Mutational analysis of a minibinder against a bacterial IS200/IS605 family transposase

The site on this IS200/IS605 family transposase poses a mixed chemical problem. Its β-strands present backbone groups and nonpolar side chains, while the surrounding loops and helices carry lysines and arginines, so a partner must reconcile a greasy surface with a charged rim. All structures and binding outcomes here are computed rather than measured.

Target sequence: MGSFTRLTYHIVFATKYRKRIIDSEIRQKLYQYIGGTLRANKGHAIEIGGVEDHVHILAGLSPSLAVSEVIRDVKASSSKWLKTECGKSQFEWQKGYGGFSVSFDRVNAVRSYIQNQDLHHKTLSFQEEYIGFLERHGIDFRIEHLFEGEHTG

Starting binder sequence: DDDELKLILDISGFDEDDLLDFEGELIEYMFEVMEKAEEEFEDPGDQVQDFELDEDGELTVSLPAFFDKKTKEEIFKKIQEIYDAYVEKINQ

Folding the sequences together gives this model.
């Protein structure tokens, strides 16, 4: 029996307001920093990638720590590092993150998806695909519409 | 009662390319949802939108507890619409 069990997650979070701050000069250093922070939290990166306004992390995480605590540390420390060591004095991450549990048989597919994020954005923006999808299917819902009544409680 | 609100989607018919494209669209919608939540809630905290895929090809979506039932249902409806469009695409 191993002494611990790893959980595999695909974690995604974006810069505040989707600002395109993560340029090619700092991107790989940021990923290395995030990898180090994951290791300090008993985890390990399988793949880290993304573009100028968001980060994808495929990681094995320790079941002894809450995922939210690990990601909070990743976001807080990387934000401080970007501000102090990379000159991004107004940098902020968007609050929250998305997480997908990743079964063992999907690890390689998700890894490849993350590796290809830059190519995908160069050939067709994700926003353009989403808008095209909505137009093809006549979908006209807006996120602001979904939120307009929710603060009354 | 928030624990009762989950969206369950059958993705067993998706090939890997369609599944990754679908997940990418969910990620983009998730960014929009969380951006709006930050504008409406002073500090929504480190909230998780959780997407669990099991071995039977079932995707379960859970939303943060700070959303009320009506809002969760509307977000689920949008996710369902995205899913339905992919099912339609695959069947053509």
């Amino acid at each position: 029996m191993g002494s611990f069990t790893r959980l595999t997650y695909h974690i995604v979070f974006a810069t505040k307001y989707r600002k395109r701050i993560i340029d090619s000069e700092i991107r790989q250093k940021l990923y290395q920093y995030i990898g180090g922070t994951l290791r300090a939290n008993k985890g390990h990166a399988i793949e880290i990638g993304g573009v100028e306004d968001h980060v994808h992390i495929l990681a094995g995480l320790s079941p002894s720590l809450a995922v939210s605590e690990v990601i909070r540390d990743v976001k807080a420390s990387s934000s401080k590092w970007l501000k102090t060591e990379c000159g991004k004095s107004q940098f902020e991450w968007q609050k929250g993150y998305g997480g997908f549990s990743v079964s063992f048989d999907r690890v390689n597919a998700v890894r490849s998806y993350i590796q290809n994020q830059d190519l995908h954005h160069k050939t067709l923006s994700f926003q353009e695909e989403y808008i095209g999808f909505l137009e093809r299917h006549g979908i006209d819902f807006r996120i602001e519409h979904l939120f307009e009544g929710e603060h009354t409680g | 009662d928030d624990d009762e609100l989950k969206l369950i989607l059958d993705i067993s018919g998706f090939d890997e390319d369609d599944l990754l494209d679908f997940e990418g669209e969910l990620i983009e919608y998730m960014f929009e949802v969380m951006e709006k939540a930050e504008e409406e809630f002073e500090d929504p905290g480190d909230q998780v939108q959780d997407f669990e895929l099991d071995e039977d090809g079932e995707l379960t979506v859970s939303l943060p507890a700070f959303f009320d039932k009506k809002t969760k249902e509307e977000i689920f409806k949008k996710i369902q619409e995205i899913y339905d469009a992919y099912v339609e695409k695959i069947n053509q």

The 92-residue binder meets the target mainly through its first helix, a loop and its second strand. Each step mutates the current lead, initially this starting design, and is compared with it.

Step 1 introduces Glu28→Leu and Leu53→Trp: a worse binder, by prediction. In the lead, helix residue Glu28 forms a salt bridge with target Arg18 and touches target Phe126, while strand residue Leu53 rests against target Arg106. The variant cannot be placed reliably. Either the lost charge or the bulky indole could be responsible.

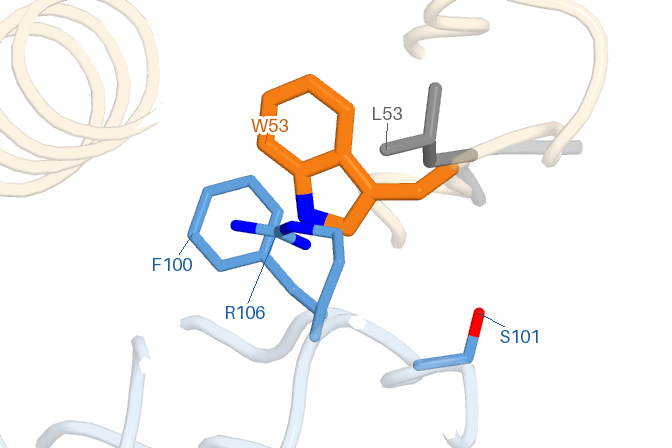
Leu53→Trp near target Phe100, Ser101 and Arg106, with the old side chain in gray, the new one in orange and target residues in blue. These views use one predicted model apiece and draw its polar contacts as dashes; the text goes by what most predictions agree on, which may be fewer bonds.

In step 2, the predicted effect of Glu28→Lys, Glu40→Val, Glu52→Met and Ala85→Gly on binding is neutral. Lys28 keeps the contact with target Phe126 and pairs with target Glu129, while binder Glu35 takes over target Arg18, an exchange that may offset the charge reversal. Position 40 stays off the interface, position 52 remains marginal, and Gly85 only grazes target His137. The lead is unchanged.

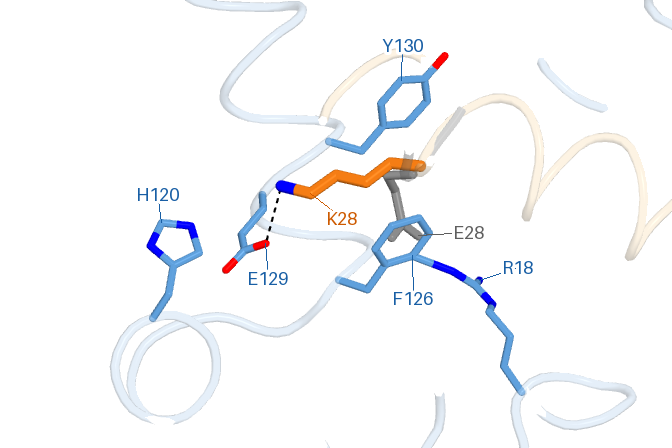
Glu28→Lys with target Arg18, His120, Phe126, Glu129 and Tyr130.

The Glu23→Gln, Ile82→Leu variant of step 3 will presumably bind on par with the current lead, which stays. Gln23 still lies against target Phe100, and Leu82, in the second helix, against target Phe133. Binder positions 23 and 16 both lose their salt bridges to target Arg106, which suggests that these contribute little here.

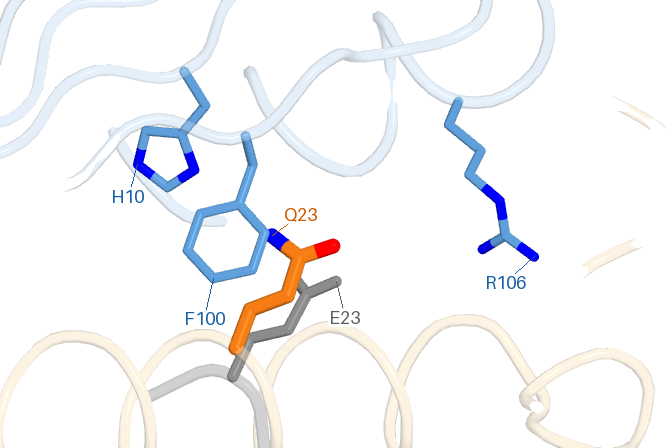
Glu23→Gln with target His10, Phe100 and Arg106.

With Phe31→Tyr and Glu52→Asp in place in step 4, the binder is predicted to underperform the current lead. Phe31, in the first helix, sits among target Val12, Phe13, Ala14, Arg18 and His54, whereas Glu52 only brushes target Ser101. No dependable complex emerges, plausibly because the enclosed site around the ring accommodates a hydroxyl poorly.

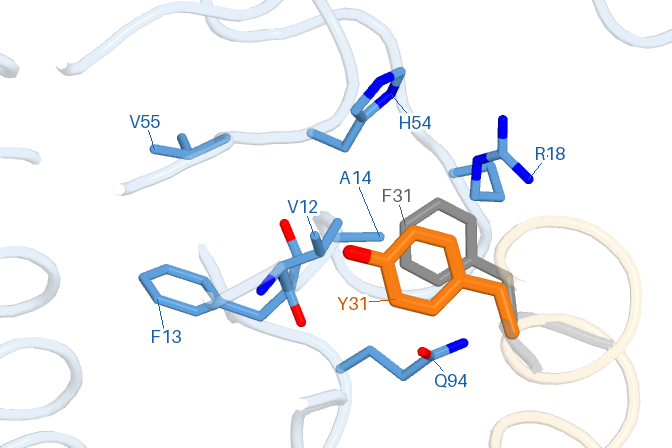
Phe31→Tyr, with the variant laid onto the earlier pose, among target Val12, Phe13, Ala14, Arg18, His54 and Gln94.

In step 5, Phe51→Ala and Glu52→Asp make predicted binding stronger. Ala51 preserves the backbone hydrogen bonds to target Gly99 and Ser101 and still touches target Phe100, while the shorter Asp52 gains a hydrogen bond to that serine. The pose shifts, bringing binder Met34 against target Gly96 and Tyr97, and binder Glu38 against target Lys16. Neither mutation is isolated, but the tolerance of Asp52 points to Tyr31 as the difficulty in step 4. Both are carried forward.

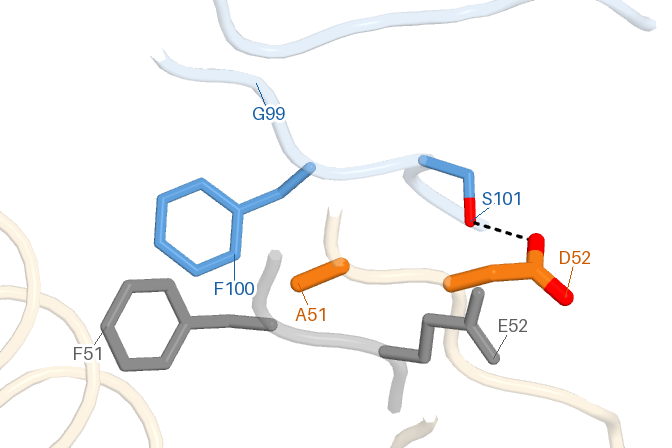
Phe51→Ala and Glu52→Asp beside target Gly99, Phe100 and Ser101.

Step 6 introduces Glu16→Val and Tyr29→Met: a much worse binder, as modelled. In the lead's first helix, Glu16 touches target Ala109 and Tyr29 has no persistent target contact. The variant finds no reliable placement, a loss these sparse contacts do not explain.

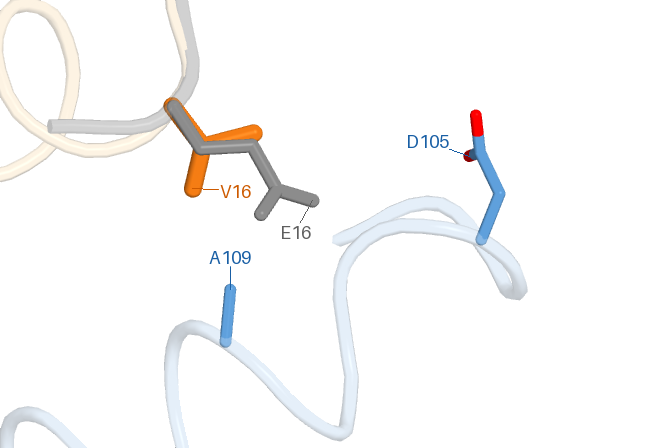
Glu16→Val, with the variant laid onto the earlier pose, near target Asp105 and Ala109.

In step 7, the computed effect of Pro44→Asp and Ala51→Phe on binding is detrimental. Loop residue Pro44 makes backbone hydrogen bonds with target Lys75 and Gly96, which Asp44 trades for a salt bridge to target Lys95. Phe51 keeps its backbone bond to target Gly99 but not to Ser101. In the shifted pose, binder Asp46 pairs with target Arg72, but binder Met34 leaves target Gly96 and Tyr97. The new charge pairs apparently fail to repay these losses.

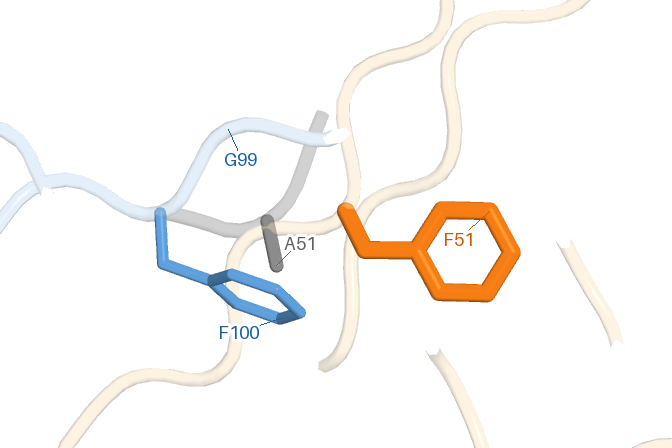
Ala51→Phe beside target Gly99 and Phe100.

The Phe31→Tyr, Leu53→Glu variant of step 8 is expected to bind far more weakly than the current lead. No credible arrangement replaces the fit of Phe31 in its pocket and the backbone bond from Leu53 to target Ser101. A repeated setback with Tyr31 strengthens the case against the hydroxyl, although Glu53 may share the blame.

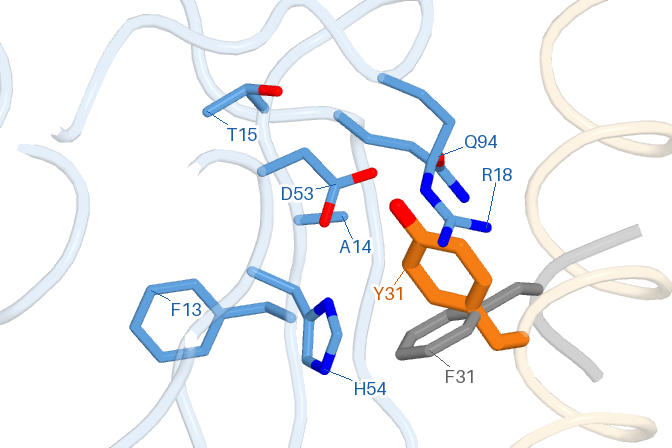
Phe31→Tyr among target Phe13, Ala14, Thr15, Arg18, Asp53, His54 and Gln94.

With Asp50→Asn and Ala51→Phe in place in step 9, the binder is predicted to outbind the current lead. Strand position 50 only skims target Gly99 before and after, and Phe51 this time keeps its backbone bonds to both target Gly99 and Ser101. The pose shifts, adding a backbone bond from binder Gln47 to target Tyr97 while binder Glu38 and Phe41 lose contact with target Lys16 and Lys95, respectively. Better backbone pairing may underlie the gain, and alanine is evidently not required at position 51. This variant becomes the lead.

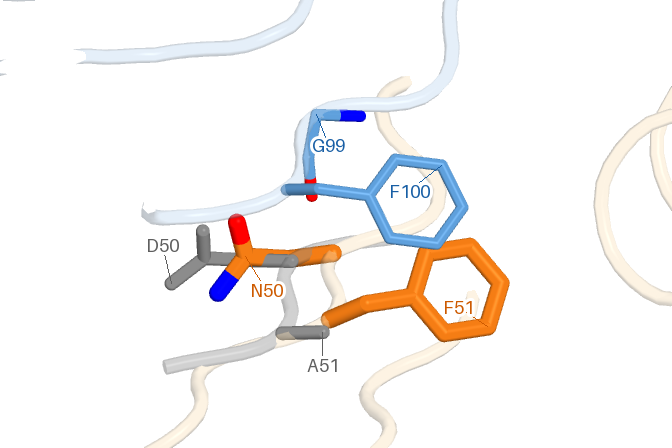
Asp50→Asn and Ala51→Phe beside target Gly99 and Phe100.

In step 10, Leu19→Tyr and Phe41→Ile make modelled binding weaker. Tyr19 lies against target Arg106, as the leucine does. Loop residue Phe41 has no lasting target contact, whereas Ile41 touches target Lys95 and bonds to it through the backbone. The pose shifts, but the added contacts do not explain the decline.

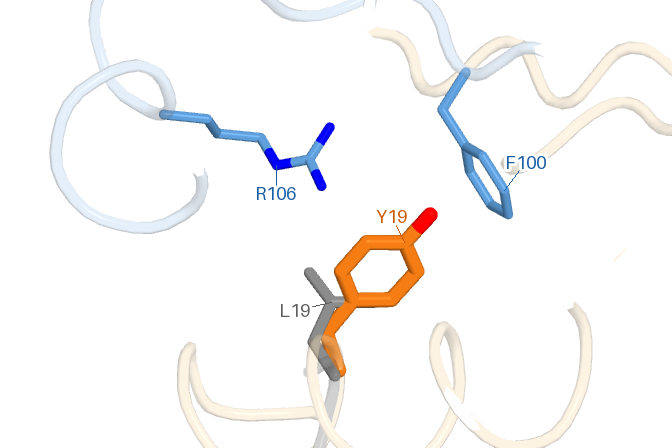
Leu19→Tyr, with the old binder laid onto the new pose, near target Phe100 and Arg106.

Step 11 introduces Leu20→Tyr, Glu28→Met, Gly45→Trp and Phe51→Glu: a far worse binder, by prediction. In the lead, Leu20 nestles against target Ala109, Val110 and Tyr113, Glu28 pairs with target Arg18, Gly45 skirts target Lys95 and Gly96, and Phe51 meets target Phe100. The variant has no trustworthy pose. Crowding at position 20 or 45, the lost salt bridge, or a carboxylate beside an aromatic ring could each contribute.

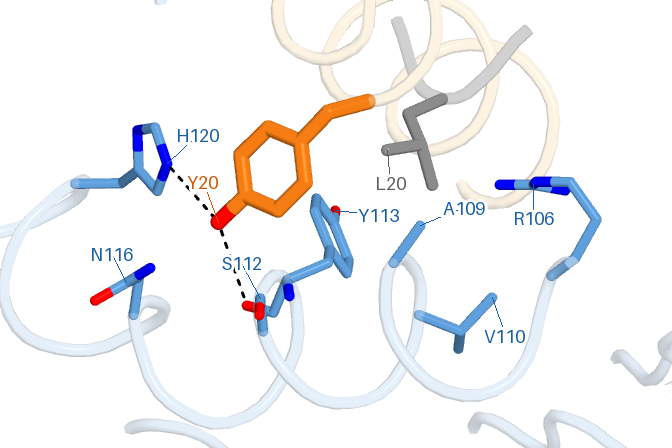
Leu20→Tyr near target Arg106, Ala109, Val110, Ser112 and Tyr113.

In step 12, the predicted effect of Glu23→Met and Lys78→Arg on binding is strongly detrimental. Met23 gives up the salt bridge to target Arg106 but extends its contact from target Phe100 to His10 and Tyr113. Position 78, in the second helix, remains away from the target. Binder Asp46 gains a salt bridge to target Arg72, and binder Gln47 loses its backbone bond to target Tyr97. These changes do not account for so large a drop, especially as Gln23 also lacks the charge.

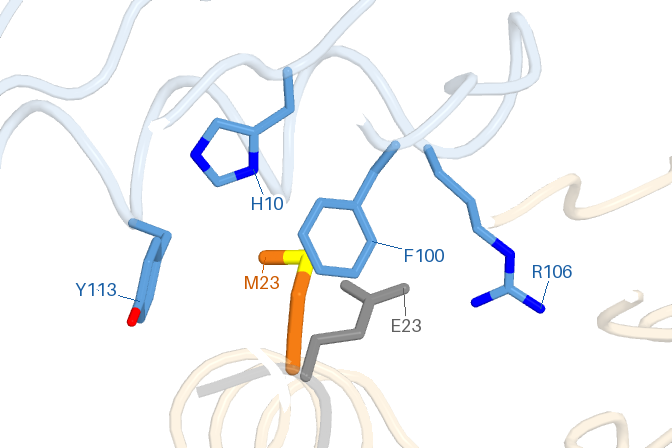
Glu23→Met with target His10, Phe100, Arg106 and Tyr113.

The Tyr29→Phe, Glu38→Arg variant of step 13 will presumably bind much more weakly than the current lead. Glu38 lies against target Gln94 and Lys95 and hydrogen-bonds to the lysine's backbone, while Tyr29 is off the interface. The complex can no longer be modelled with confidence. Repulsion between Arg38 and nearby target lysines is a reasonable inference, though position 29 also changes in the unfavorable step 6.

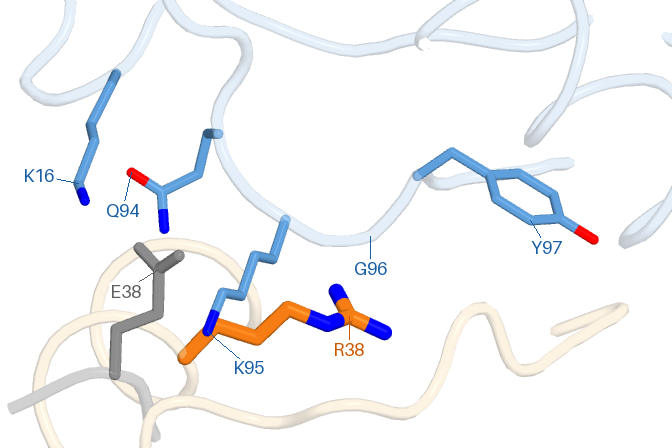
Glu38→Arg near target Lys16, Gln94, Lys95, Gly96 and Tyr97.

With Leu19→Tyr, Glu23→Met, Pro44→Asp and Gln49→Ala in place in step 14, the binder is predicted to outbind the current lead by a wide margin. Tyr19 stays against target Arg106, and Met23 again reaches target His10, Phe100 and Tyr113. Asp44 exchanges the proline's contact with target Lys95 for a salt bridge to target Lys75. Ala49 loses the glutamine's backbone bonds to target Tyr97 and Gly99, while binder Phe41 settles against target Lys95 and Gly96 and binder Met34 gains a backbone bond to target Gln94.

Tyr19, Met23 and Asp44 each appear earlier in an unfavorable variant, so their value seems to depend on context. Ala49 may let the loop settle differently, but it is never tested alone. All four are carried forward.

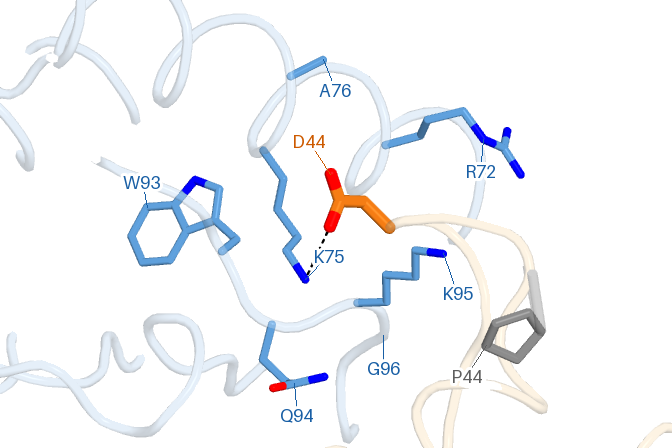
Pro44→Asp, with the old binder laid onto the new pose, near target Arg72, Lys75, Trp93, Lys95 and Gly96.

In step 15, Phe41→Ile and Lys78→Arg make predicted binding no different. Ile41 keeps the contact with target Lys95 but not Gly96, and Arg78 stays clear of the target. Both appear tolerable in this background, and neither is retained.

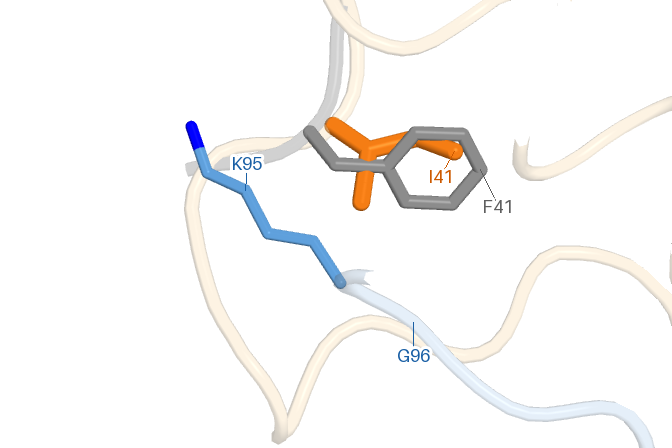
Phe41→Ile beside target Lys95 and Gly96.

Step 16 introduces Glu35→Ser, Glu38→Tyr, Val48→Phe and Asp52→Glu: a worse binder, as computed. Ser35 loses a faint contact with target Arg18 and Gln94, Tyr38 forfeits a salt bridge to target Lys16, and Glu52 loses the hydrogen bond to target Ser101. Phe48 keeps the backbone bond to target Tyr97. Elsewhere, binder Met23 withdraws from target His10 and Tyr113, and binder Glu28 leaves target Arg18 and sits near the like-charged target Glu129. The cost is probably shared among these losses.

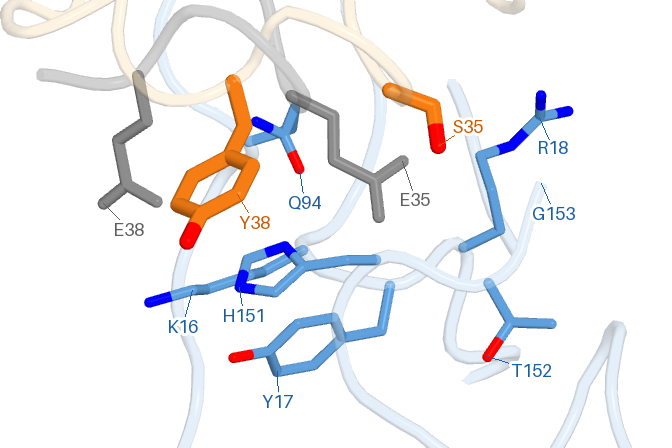
Glu38→Tyr and Glu35→Ser near target Lys16, Tyr17, Arg18 and Gln94.

The best design is that of step 14, with a confidently modelled interface and far stronger predicted binding than the start. It carries Leu19→Tyr, Glu23→Met, Pro44→Asp, Gln49→Ala, Asp50→Asn and Glu52→Asp.

Final binder sequence: DDDELKLILDISGFDEDDYLDFMGELIEYMFEVMEKAEEEFEDDGDQVANFDLDEDGELTVSLPAFFDKKTKEEIFKKIQEIYDAYVEKINQ

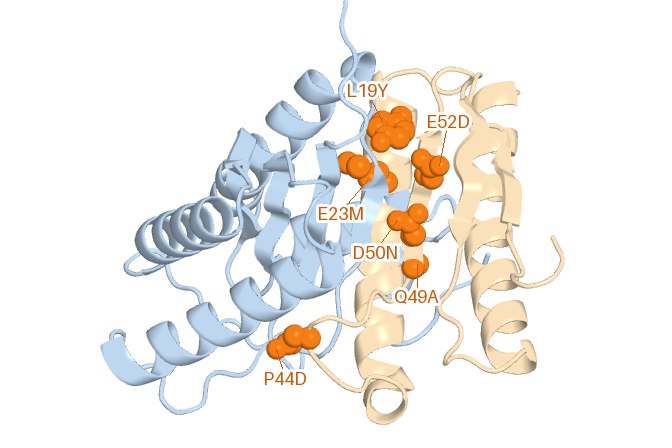
The whole final complex, with the target in pale blue, the binder in pale orange and side chains that differ from the start as orange spheres.

The predictions favor a nonpolar helix face, with binder Phe31 in the pocket around target Val12, Ala14 and His54, Ile27 against target Val12 and Phe100, and Leu20 against target Ala109 and Tyr113. Met23 extends this face, but only in a suitable background. Alongside, binder positions 46, 48, 51 and 53 make backbone bonds with target Tyr97, Gly99 and Ser101. Position 51 accepts alanine or phenylalanine, and position 52 suits a short aspartate that bonds to target Ser101.

At the rim, the predictions favor acids at binder positions 28, 38, 43 and 44, facing target Arg18, Lys16, Arg72 and Lys75, respectively, although lysine is tolerated at 28 and Asp44 depends on its neighbors. They disfavor tyrosine at 31, arginine or tyrosine at 38, uncharged greasy residues at 28, and tryptophan or glutamate at 53, with the caveat that each is seen only alongside other mutations.